The target is a type 11 methyltransferase from Bacteroidota, possibly a single domain of it.

Target sequence: MVEVFKTNIKERTQARAIFEILSKHFPYFKINFDLEDCDKILRIEGEGISNERIISLITTNGYYCQILE

Starting antibody Fv, numbered sequentially along each chain: VH: EVQLVESGGGLVQPGGSLRLSCAASGFIFRTFSMNWVRQAPGKGLEWVGEIKTKHSGYTTHYAESVKGRFTISRDDSKNSLYLQMNSLKTEDTAVYYCARLRRGSISLPDSDFNPDPWGQGTTVTVSS VL: DIVMTQTPLSLSVTPGQPASISCKSSQSLVDSDGGTYLNWVLQKPGQSPQRLIYEVSNRDSGVPDRFSGSGSGTDFTLKISRVEAEDVGVYYCMQRVSPATFGQGTKLEIK

Here is the predicted structure of the unmutated complex.
């Protein structure tokens, strides 16, 4: 299962901090940020992904996050 | 396993048309811009054009040498990239590669081991 | 368009000796995000091209550490500390600040 999110996380240091938070909460998900595109994409691969929990974690940390497509 | 496979190459006369396809697998195709690159016999690599993602409006850009003659499209539901070539010239004779051509590894973690993929190429020969 | 100029265009090297390839861009490859988007691509004989180095100096997975990239702004270098027979092929620099453009290529041969 793969979920893709649009974010406003534009700097590598910001993405690294969020990656560490997400990895702590979801240690068995494959988590990838891709900052090349204007949408600053977050990709998550795993079983039983809760989009609501992902979005909540990102927004609680001060960033925009919504499901892409 | 990340893979790109081109098809549709062949022999065509000047002024003719040809459509190339590229089948993608092993990555989330819809989230990446995609590119066509060509290589004339005994020559270097020449970028042909790009198509961006749906959320970027499927915007396309072309090298001046092909602008107005070539059209790039994609079908994200089929993980497929296309190159429509019209008004072909002998100068268009080349091996055509599809490629992701990322700027670099701005992904985190950088441990996405997939090299920036290129296909094996499909040969287009424009000759009378 | 950003023009990429490679020198030399051909290089013949004794095995075990170093090699160096220069790449110069017509304008800065530093983007507004602070990244420098200069990559190196190798095409071995009879094979498809494959990325070797990204963002100036970062080796892709599986690339031997005898390959190193350096440079800044408009002036970049690929070095091979000790050339091996498997290193033969054509080396291209490529910019990705804008739609890709390639250098002319440098053919590396063993003499």
């Amino acid at each position: 299962m793969v979920e893709v999110f649009k974010t406003n996380i534009k700097e590598r240091t910001q993405a690294r901090a969020i990656f560490e938070i997400l990895s702590k909460h979801f240690p068995y998900f494959k988590i990838n940020f891709d900052l090349e595109d204007c949408d600053k994409i977050l990709r998550i691969e795993g079983e039983g992904i809760s989009n609501e929990r992902i979005i909540s974690l990102i927004t609680t940390n001060g960033y925009y996050c919504q499901i892409l497509e | 396993e990340v893979q790109l496979v081109e098809s549709g190459g062949g022999l065509v006369q000047p002024g003719g048309s040809l459509r190339l396809s590229c089948a993608a697998s092993g990555f989330i195709f819809r989230t990446f811009s995609m590119n066509w690159v060509r290589q004339a016999p005994g020559k270097g690599l020449e970028w042909v054009g790009e198509i961006k993602t749906k959320h970027s409006g499927y915007t396309t850009h072309y090298a001046e040498s092909v602008k107005g003659r070539f059209t790039i499209s994609r079908d994200d539901s089929k993980n497929s990239l296309y190159l429509q070539m019209n008004s072909l010239k002998t100068e268009d004779t080349a091996v055509y590669y599809c490629a992701r051509l990322r700027r670099g590894s701005i992904s985190l973690p950088d441990s996405d081991f997939n090299p920036d993929p290129w296909g094996q190429g499909t040969t287009v020969t424009v000759s009378s | 368009d950003i023009v990429m100029t490679q020198t030399p265009l051909s290089l013949s090297v004794t095995p075990g000796q170093p090699a160096s390839i220069s790449c110069k861009s017509s304008q800065s490859l530093v983007d507004s995000d602070g990244g420098t988007y200069l990559n190196w691509v190798l095409q071995k004989p009879g094979q498809s091209p494959q990325r070797l180095i990204y963002e100036v100096s970062n080796r892709d997975s599986g690339v031997p550490d005898r390959f190193s990239g350096s440079g800044s702004g408009t002036d970049f270098t690929l070095k091979i500390s000790r050339v091996e027979a498997e290193d033969v092929g054509v080396y291209y620099c490529m910019q990705r600040v804008s739609p890709a453009t390639f250098g002319q290529g440098t053919k590396l041969e063993i003499k």

All structures and changes in binding described here are computed predictions, and none has been checked by experiment.

## Candidate 1

Heavy-chain R30D/T31S/S107I alters R30, which grazes target E69; T31, which contacts target V4 and hydrogen-bonds to R43; and S107, which hydrogen-bonds to target N32. The candidate is predicted to bind worse, so the starting design remains the incumbent. No reliable pose emerges, although losing the threonine methyl and serine hydroxyl could weaken both packing and hydrogen bonding.

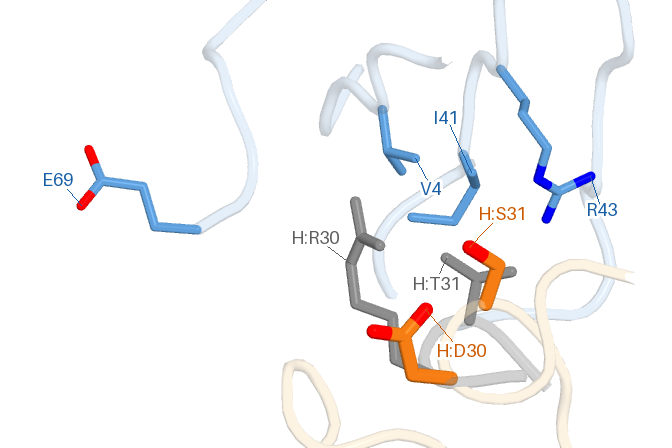
Heavy-chain T31S/R30D is shown with old side chains in gray, new ones in orange, and target V4, I41, R43 and E69 in blue. Here and below, any dashes link polar atoms that lie close in one sampled model; a bond that most other predictions lack is treated as absent in the text.

## Candidate 2

Heavy-chain F32I/L108A changes residues resting against target R43 and R16, respectively. Light-chain Y37F/R96W changes a marginal contact with target R12 and a salt bridge to E36. The result is a predicted loss. The new geometry is uncertain, but tryptophan cannot supply the positive charge, and alanine offers little packing surface.

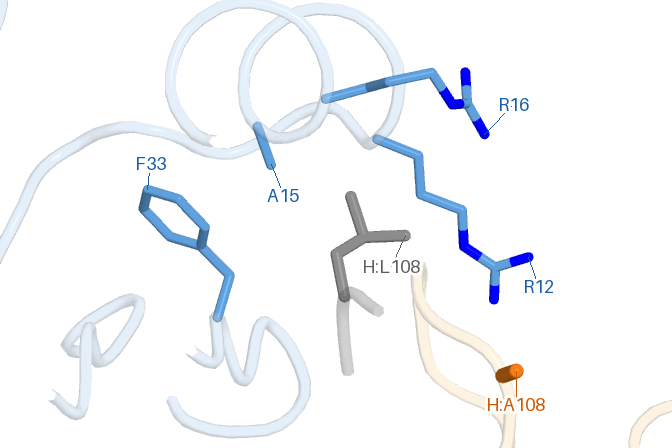
Heavy-chain L108A is overlaid on the incumbent's pose beside target R12, A15, R16 and F33.

## Candidate 3

The edits are heavy-chain S56Y/L101K/R102Y/S107H. Beforehand, S56 skims target D37 and C38, L101 has no persistent partner, R102 lies near the similarly charged target R43, and S107 bonds to target N32. The modelled interface deteriorates. Without a dependable pose, one can only suggest that added bulk outweighs any relief of repulsion.

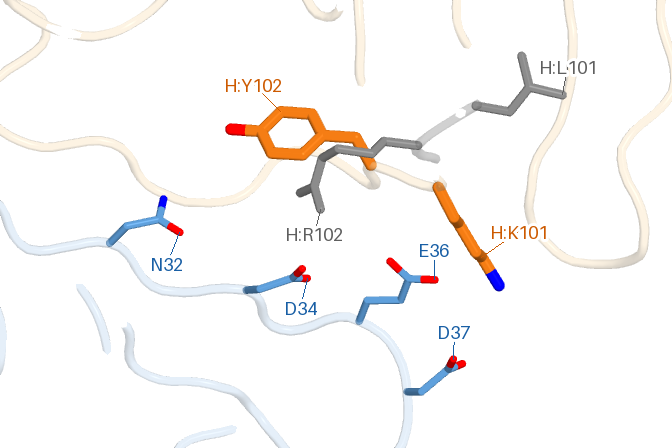
Heavy-chain R102Y/L101K appears with target N32, D34, E36 and D37.

## Candidate 4

Heavy-chain P109Y replaces a CDR-H3 proline lying against target F19. Predicted binding is essentially unchanged, and the incumbent stays. The tyrosine only brushes target K30, which suggests that the proline's contact with F19 is dispensable.

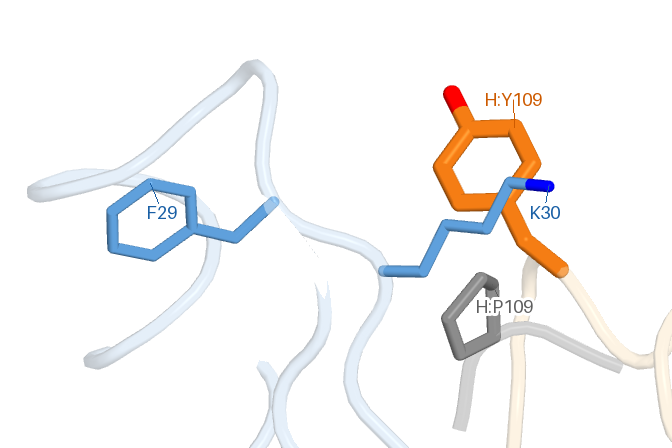
Heavy-chain P109Y appears with target F29 and K30, with the incumbent overlaid on the new pose.

## Candidate 5

Heavy-chain H55P/R103E/S107R/P109I spans CDR-H2 and CDR-H3. H55 hydrogen-bonds to target D39 and touches L68, R103 meets target E36 through packing and a backbone hydrogen bond, and S107 and P109 contact target N32 and F19. The set is predicted to impair binding and leaves the pose unresolved. Glutamate may repel target E36, while proline may distort CDR-H2.

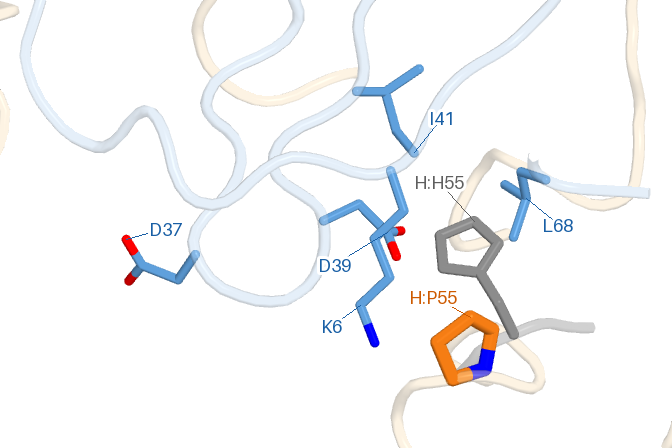
Heavy-chain H55P is drawn among target K6, D37, D39, I41 and L68.

## Candidate 6

Heavy-chain T31I/H55R and light-chain R96Y replace the polar partners of target R43, D39 and E36, respectively. This candidate is inferior by the score. Its contacts cannot be assigned, but isoleucine lacks the hydrogen-bonding hydroxyl and tyrosine lacks the charge, and either could matter.

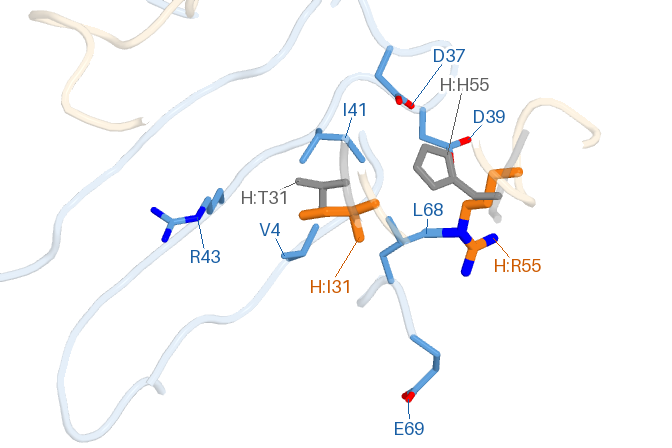
Heavy-chain H55R/T31I appears with target V4, D37, D39, I41, R43, L68 and E69.

## Candidate 7

Heavy-chain R30L/F32Y/I106V/L108V affects R30, at the fringe of target E69; F32, against target R43; I106, against target R12 and L35; and L108, against target R16. The prediction is about level with the incumbent, which is retained.

L30 has no stable contact, Y32 keeps its packing and adds a hydrogen bond to target R43, V106 retains target R12, and V108 shifts to target F19. Heavy-chain R102 also leaves the vicinity of target R43. Small gains and losses may cancel.

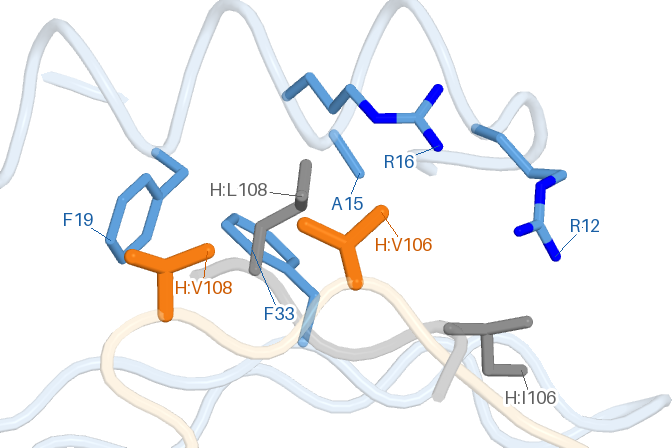
Heavy-chain I106V/L108V appears with target R12, A15, R16, F19 and F33, with the incumbent overlaid on the new pose.

## Candidate 8

Heavy-chain F32M/T53D/S56D replaces the ring against target R43, a threonine hydrogen-bonded to target D37, and a serine loosely touching target D37 and C38. A predicted loss follows, with no trustworthy pose. Placing new carboxylates beside the target's acidic E36–D39 loop is a plausible cause.

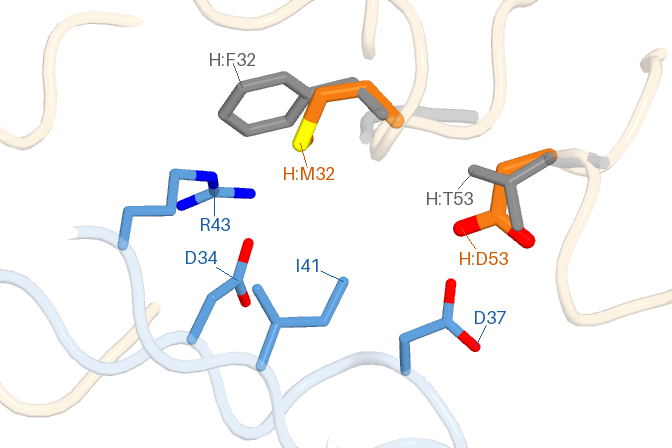
Heavy-chain F32M/T53D is overlaid on the incumbent's pose near target D34, D37, I41 and R43.

## Candidate 9

Heavy-chain F32N/L101N/I106V/S107R changes the unengaged L101, the packing of F32 with target R43 and of I106 with target R12 and L35, and the bond from S107 to target N32. Binding is predicted to worsen, and placement is uncertain. Because I106V was tolerated in candidate 7, suspicion falls more on the other edits, including removal of the aromatic ring.

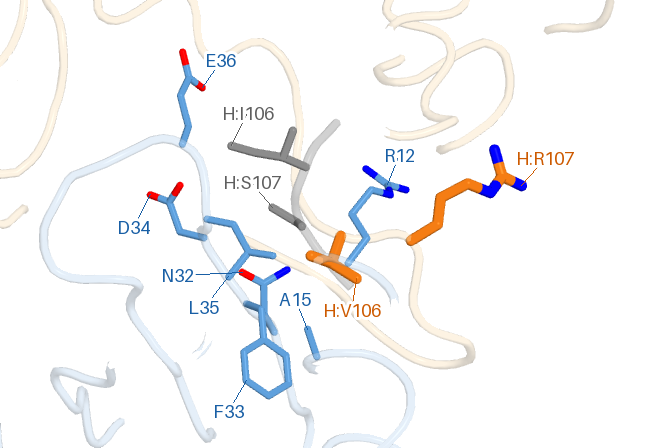
Heavy-chain I106V/S107R is shown with target R12, A15, N32, F33, D34, L35 and E36.

## Candidate 10

Heavy-chain S56D/I106L accompanies light-chain Y37R. S56 borders target D37 and C38, I106 contacts target R12 and L35, and Y37 just reaches target R12. The modelled interface deteriorates and has no well-defined arrangement. Repulsion may contribute, since aspartate would sit near target D37 and arginine near target R12.

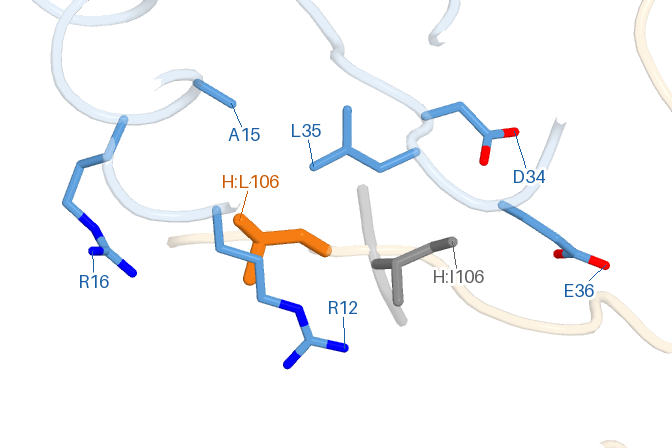
Heavy-chain I106L is overlaid on the incumbent's pose with target R12, A15, R16, D34, L35 and E36.

## Candidate 11

Heavy-chain S56N/I106V/S107D/L108Y changes the serine bordering target D37 and C38, and the CDR-H3 stretch contacting target R12, L35, N32 and R16. There is no clear predicted change, and the edits are not kept.

N56 hydrogen-bonds to target D37 and the C38 backbone, while V106 nestles among target R12, A15, R16 and F33. D107 meets target F19, and Y108 grazes target R16 and F19. Heavy-chain R102 gains a bond to the target F33 backbone, but the bonds from heavy-chain positions 55 and 107 disappear, perhaps offsetting the gains.

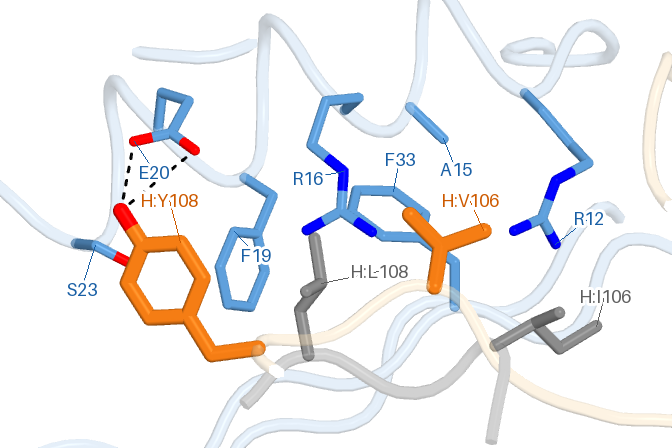
Heavy-chain I106V/L108Y appears with target R12, A15, R16, F19, E20, S23 and F33, with the incumbent overlaid on the new pose.

## Candidate 12

Heavy-chain T31R/H55F/L108I alters the contacts of T31 with target V4 and R43, H55 with target D39 and L68, and L108 with target R16. The candidate is inferior by the score and cannot be placed reliably. Arginine may repel target R43, and phenylalanine offers the acidic loop no side-chain hydrogen bond.

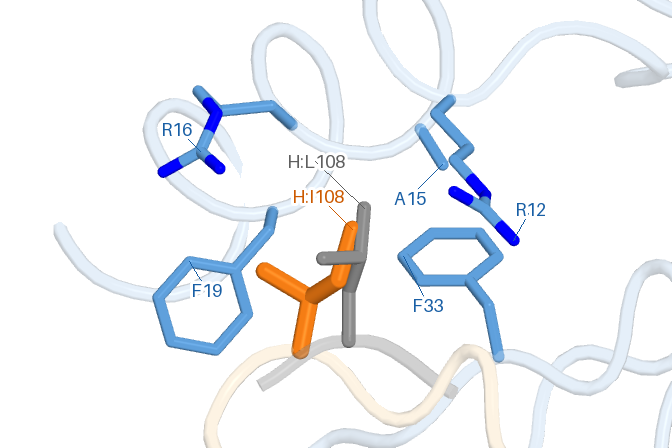
Heavy-chain L108I is drawn with target R12, A15, R16, F19 and F33.

## Candidate 13

Heavy-chain I28V/F32L shrinks I28, against target V2 and V4, and F32, against target R43. Light-chain R96Y replaces the salt-bridge partner of target E36. Together they are predicted to impair binding. No convincing pose results, but reduced packing and the missing charge are reasonable suspects.

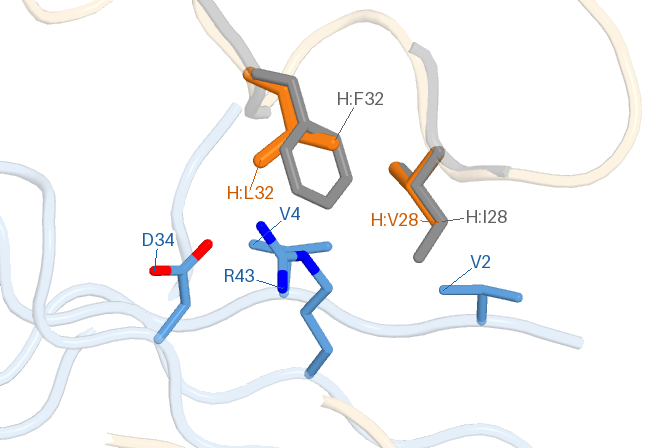
Heavy-chain I28V/F32L is overlaid on the incumbent's pose beside target V2, V4, D34 and R43.

## Candidate 14

Heavy-chain I28L accompanies light-chain V30L/R96K. I28 contacts target V2 and V4, V30 has no lasting target contact, and R96 pairs with target E36. The result is a large predicted gain, and this candidate becomes the incumbent.

Light-chain K96 preserves the salt bridge, and L30 remains unengaged. In the heavy chain, L28 retains only target V2, I106 gains packing with target F33 and S107 with target N32, and H55 loses its bond to target D39. These modest shifts do not explain the size of the gain, and no edit can be credited alone.

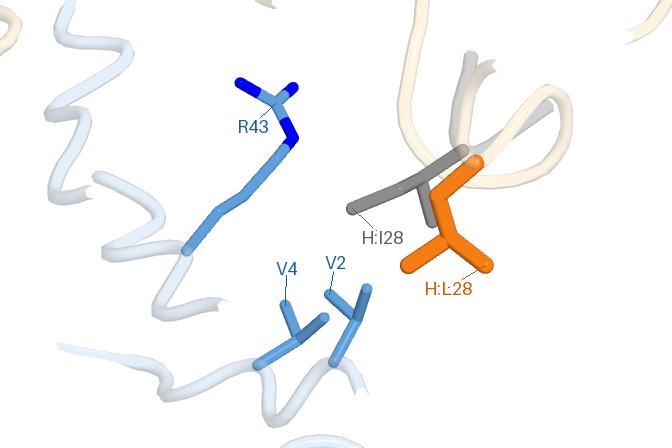
Heavy-chain I28L appears with target V2, V4 and R43.

## Candidate 15

Heavy-chain R102L replaces a CDR-H3 arginine that, in the incumbent, hydrogen-bonds to target N32 and the F33 backbone while lying close to target R43. The edit is predicted to improve binding and is carried forward. Leucine makes no persistent target contact, so removing a positive charge near R43 may be worth more than the lost hydrogen bonds. In candidate 3, tyrosine's bulk or the accompanying edits could have masked that benefit.

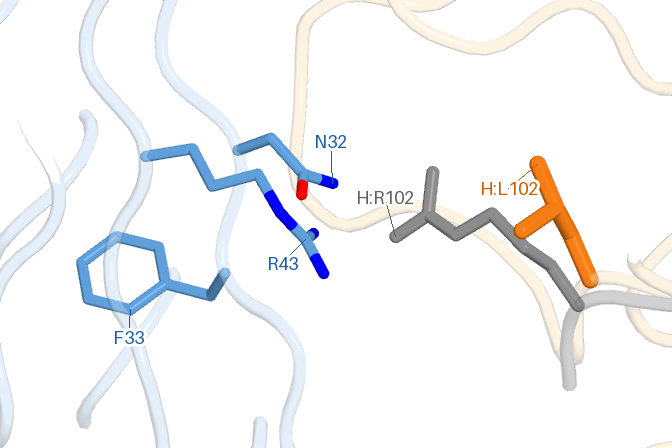
Heavy-chain R102L is shown beside target N32, F33 and R43.

## Candidate 16

Heavy-chain F32V/F113R accompanies light-chain S32Y/D33S. Both phenylalanines contact target R43, and F113 also covers target K30, I31 and N32. Light-chain S32 is unengaged, whereas D33 touches target R12 and shares a backbone hydrogen bond with it. The candidate is predicted to bind far worse and is dropped. Its pose is unresolved, but removing the rings around target R43 while introducing a positive charge is probably costly.

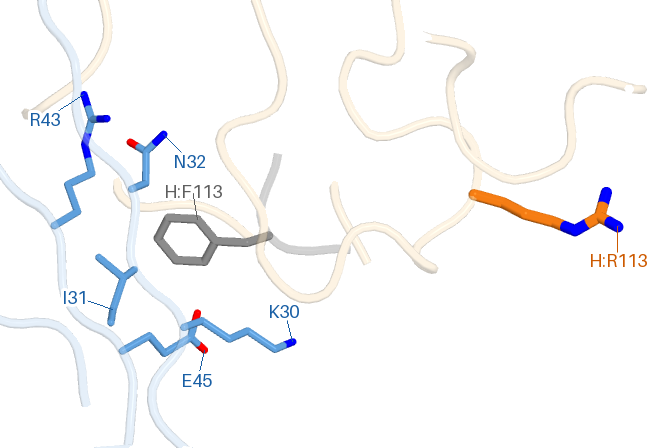
Heavy-chain F113R is overlaid on the incumbent's pose with target K30, I31, N32, R43 and E45.

## Candidate 17

Heavy-chain T53D/S107D/F113L accompanies light-chain G35D. F113 lies across target K30, I31, N32 and R43. The others make glancing contacts: T53 with target D37, S107 with target F19 and I31, and G35 with target R12. A large predicted loss leaves the incumbent in place. With no credible pose, possible causes include leucine's smaller surface and repulsion between heavy-chain D53 and target D37.

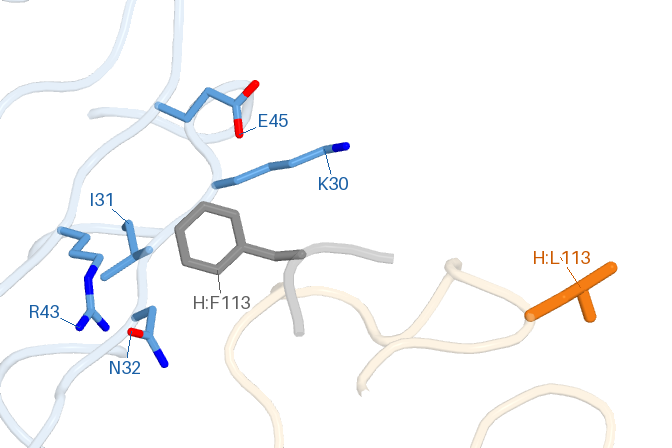
Heavy-chain F113L is overlaid on the incumbent's pose with target K30, I31, N32, R43 and E45.

## Candidate 18

Heavy-chain I106F/S107T/L108N accompanies light-chain E55T. I106 sits among target R12, A15, R16 and F33, S107 skims target F19 and I31, L108 contacts target F19, and E55 forms a salt bridge with target R12. The modelled interface improves, giving a new incumbent.

F106 lies against target A15, R16, F19 and F33, and bonds backbone to backbone with F33. T107 and N108 both hydrogen-bond to the target I31 backbone, with T107 also touching target N32, and N108 touching target F19 and K30. Heavy-chain D110 gains a salt bridge to target K30, which heavy-chain S111 also contacts, and heavy-chain F113 reaches target V2. Light-chain T55 is unengaged, and light-chain D33 loses its packing with target R12. Closer pairing of CDR-H3 with the target strand may outweigh the lost salt bridge, although the edits' effects cannot be separated.

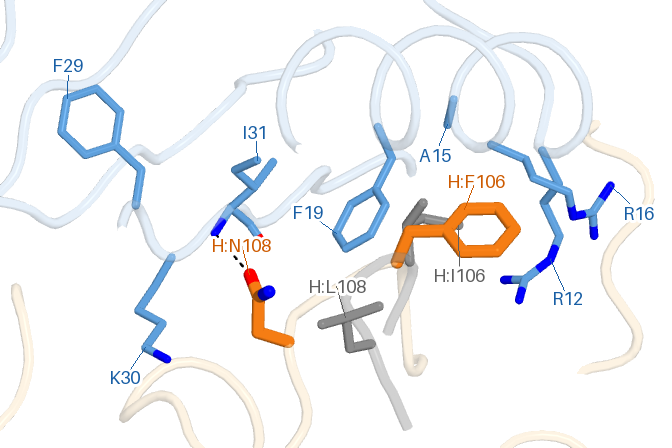
Heavy-chain I106F/L108N appears with target R12, A15, R16, F19, F29, K30 and I31.

## What the predictions favor

Candidate 18 is best overall and is predicted to bind far better than the start. It carries heavy-chain I28L/R102L/I106F/S107T/L108N and light-chain V30L/E55T/R96K.

Final sequence: VH: EVQLVESGGGLVQPGGSLRLSCAASGFLFRTFSMNWVRQAPGKGLEWVGEIKTKHSGYTTHYAESVKGRFTISRDDSKNSLYLQMNSLKTEDTAVYYCARLLRGSFTNPDSDFNPDPWGQGTTVTVSS VL: DIVMTQTPLSLSVTPGQPASISCKSSQSLLDSDGGTYLNWVLQKPGQSPQRLIYTVSNRDSGVPDRFSGSGSGTDFTLKISRVEAEDVGVYYCMQKVSPATFGQGTKLEIK

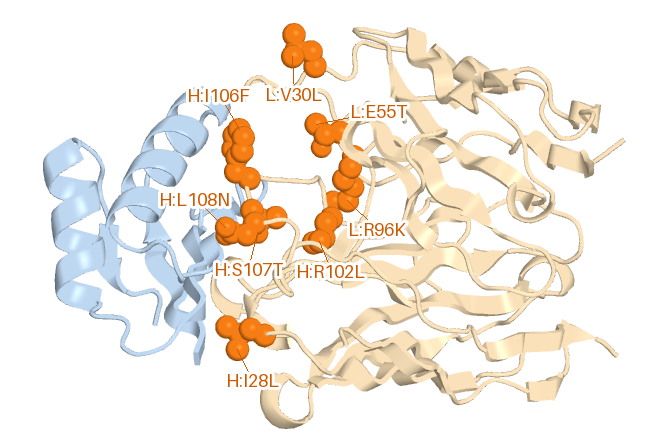
The whole final complex shows the target in pale blue, the binder in pale orange, and side chains that differ from the start as orange spheres.

The predictions favor a CDR-H3 that hydrogen-bonds along the target backbone at I31 and F33. In the best design, heavy-chain F106 supplies a hydrophobic ring between target helix and strand, T107 and N108 supply compact polar groups, and D110 complements target K30. Around target R43, the preferred heavy-chain residues are threonine at 31, aromatics at 32 and 113, and uncharged leucine at 102, the only gain isolated by a single edit. An aliphatic residue at heavy-chain 28 covers target V2.

At the target's acidic loop, the models favor histidine at heavy-chain 55 and a positive residue at light-chain 96 to pair with target E36. Although the evidence comes from combined edits, they argue against acids at heavy-chain 53 and 56, bulky side chains at heavy-chain 107, and removal of the aromatic rings beside target R43.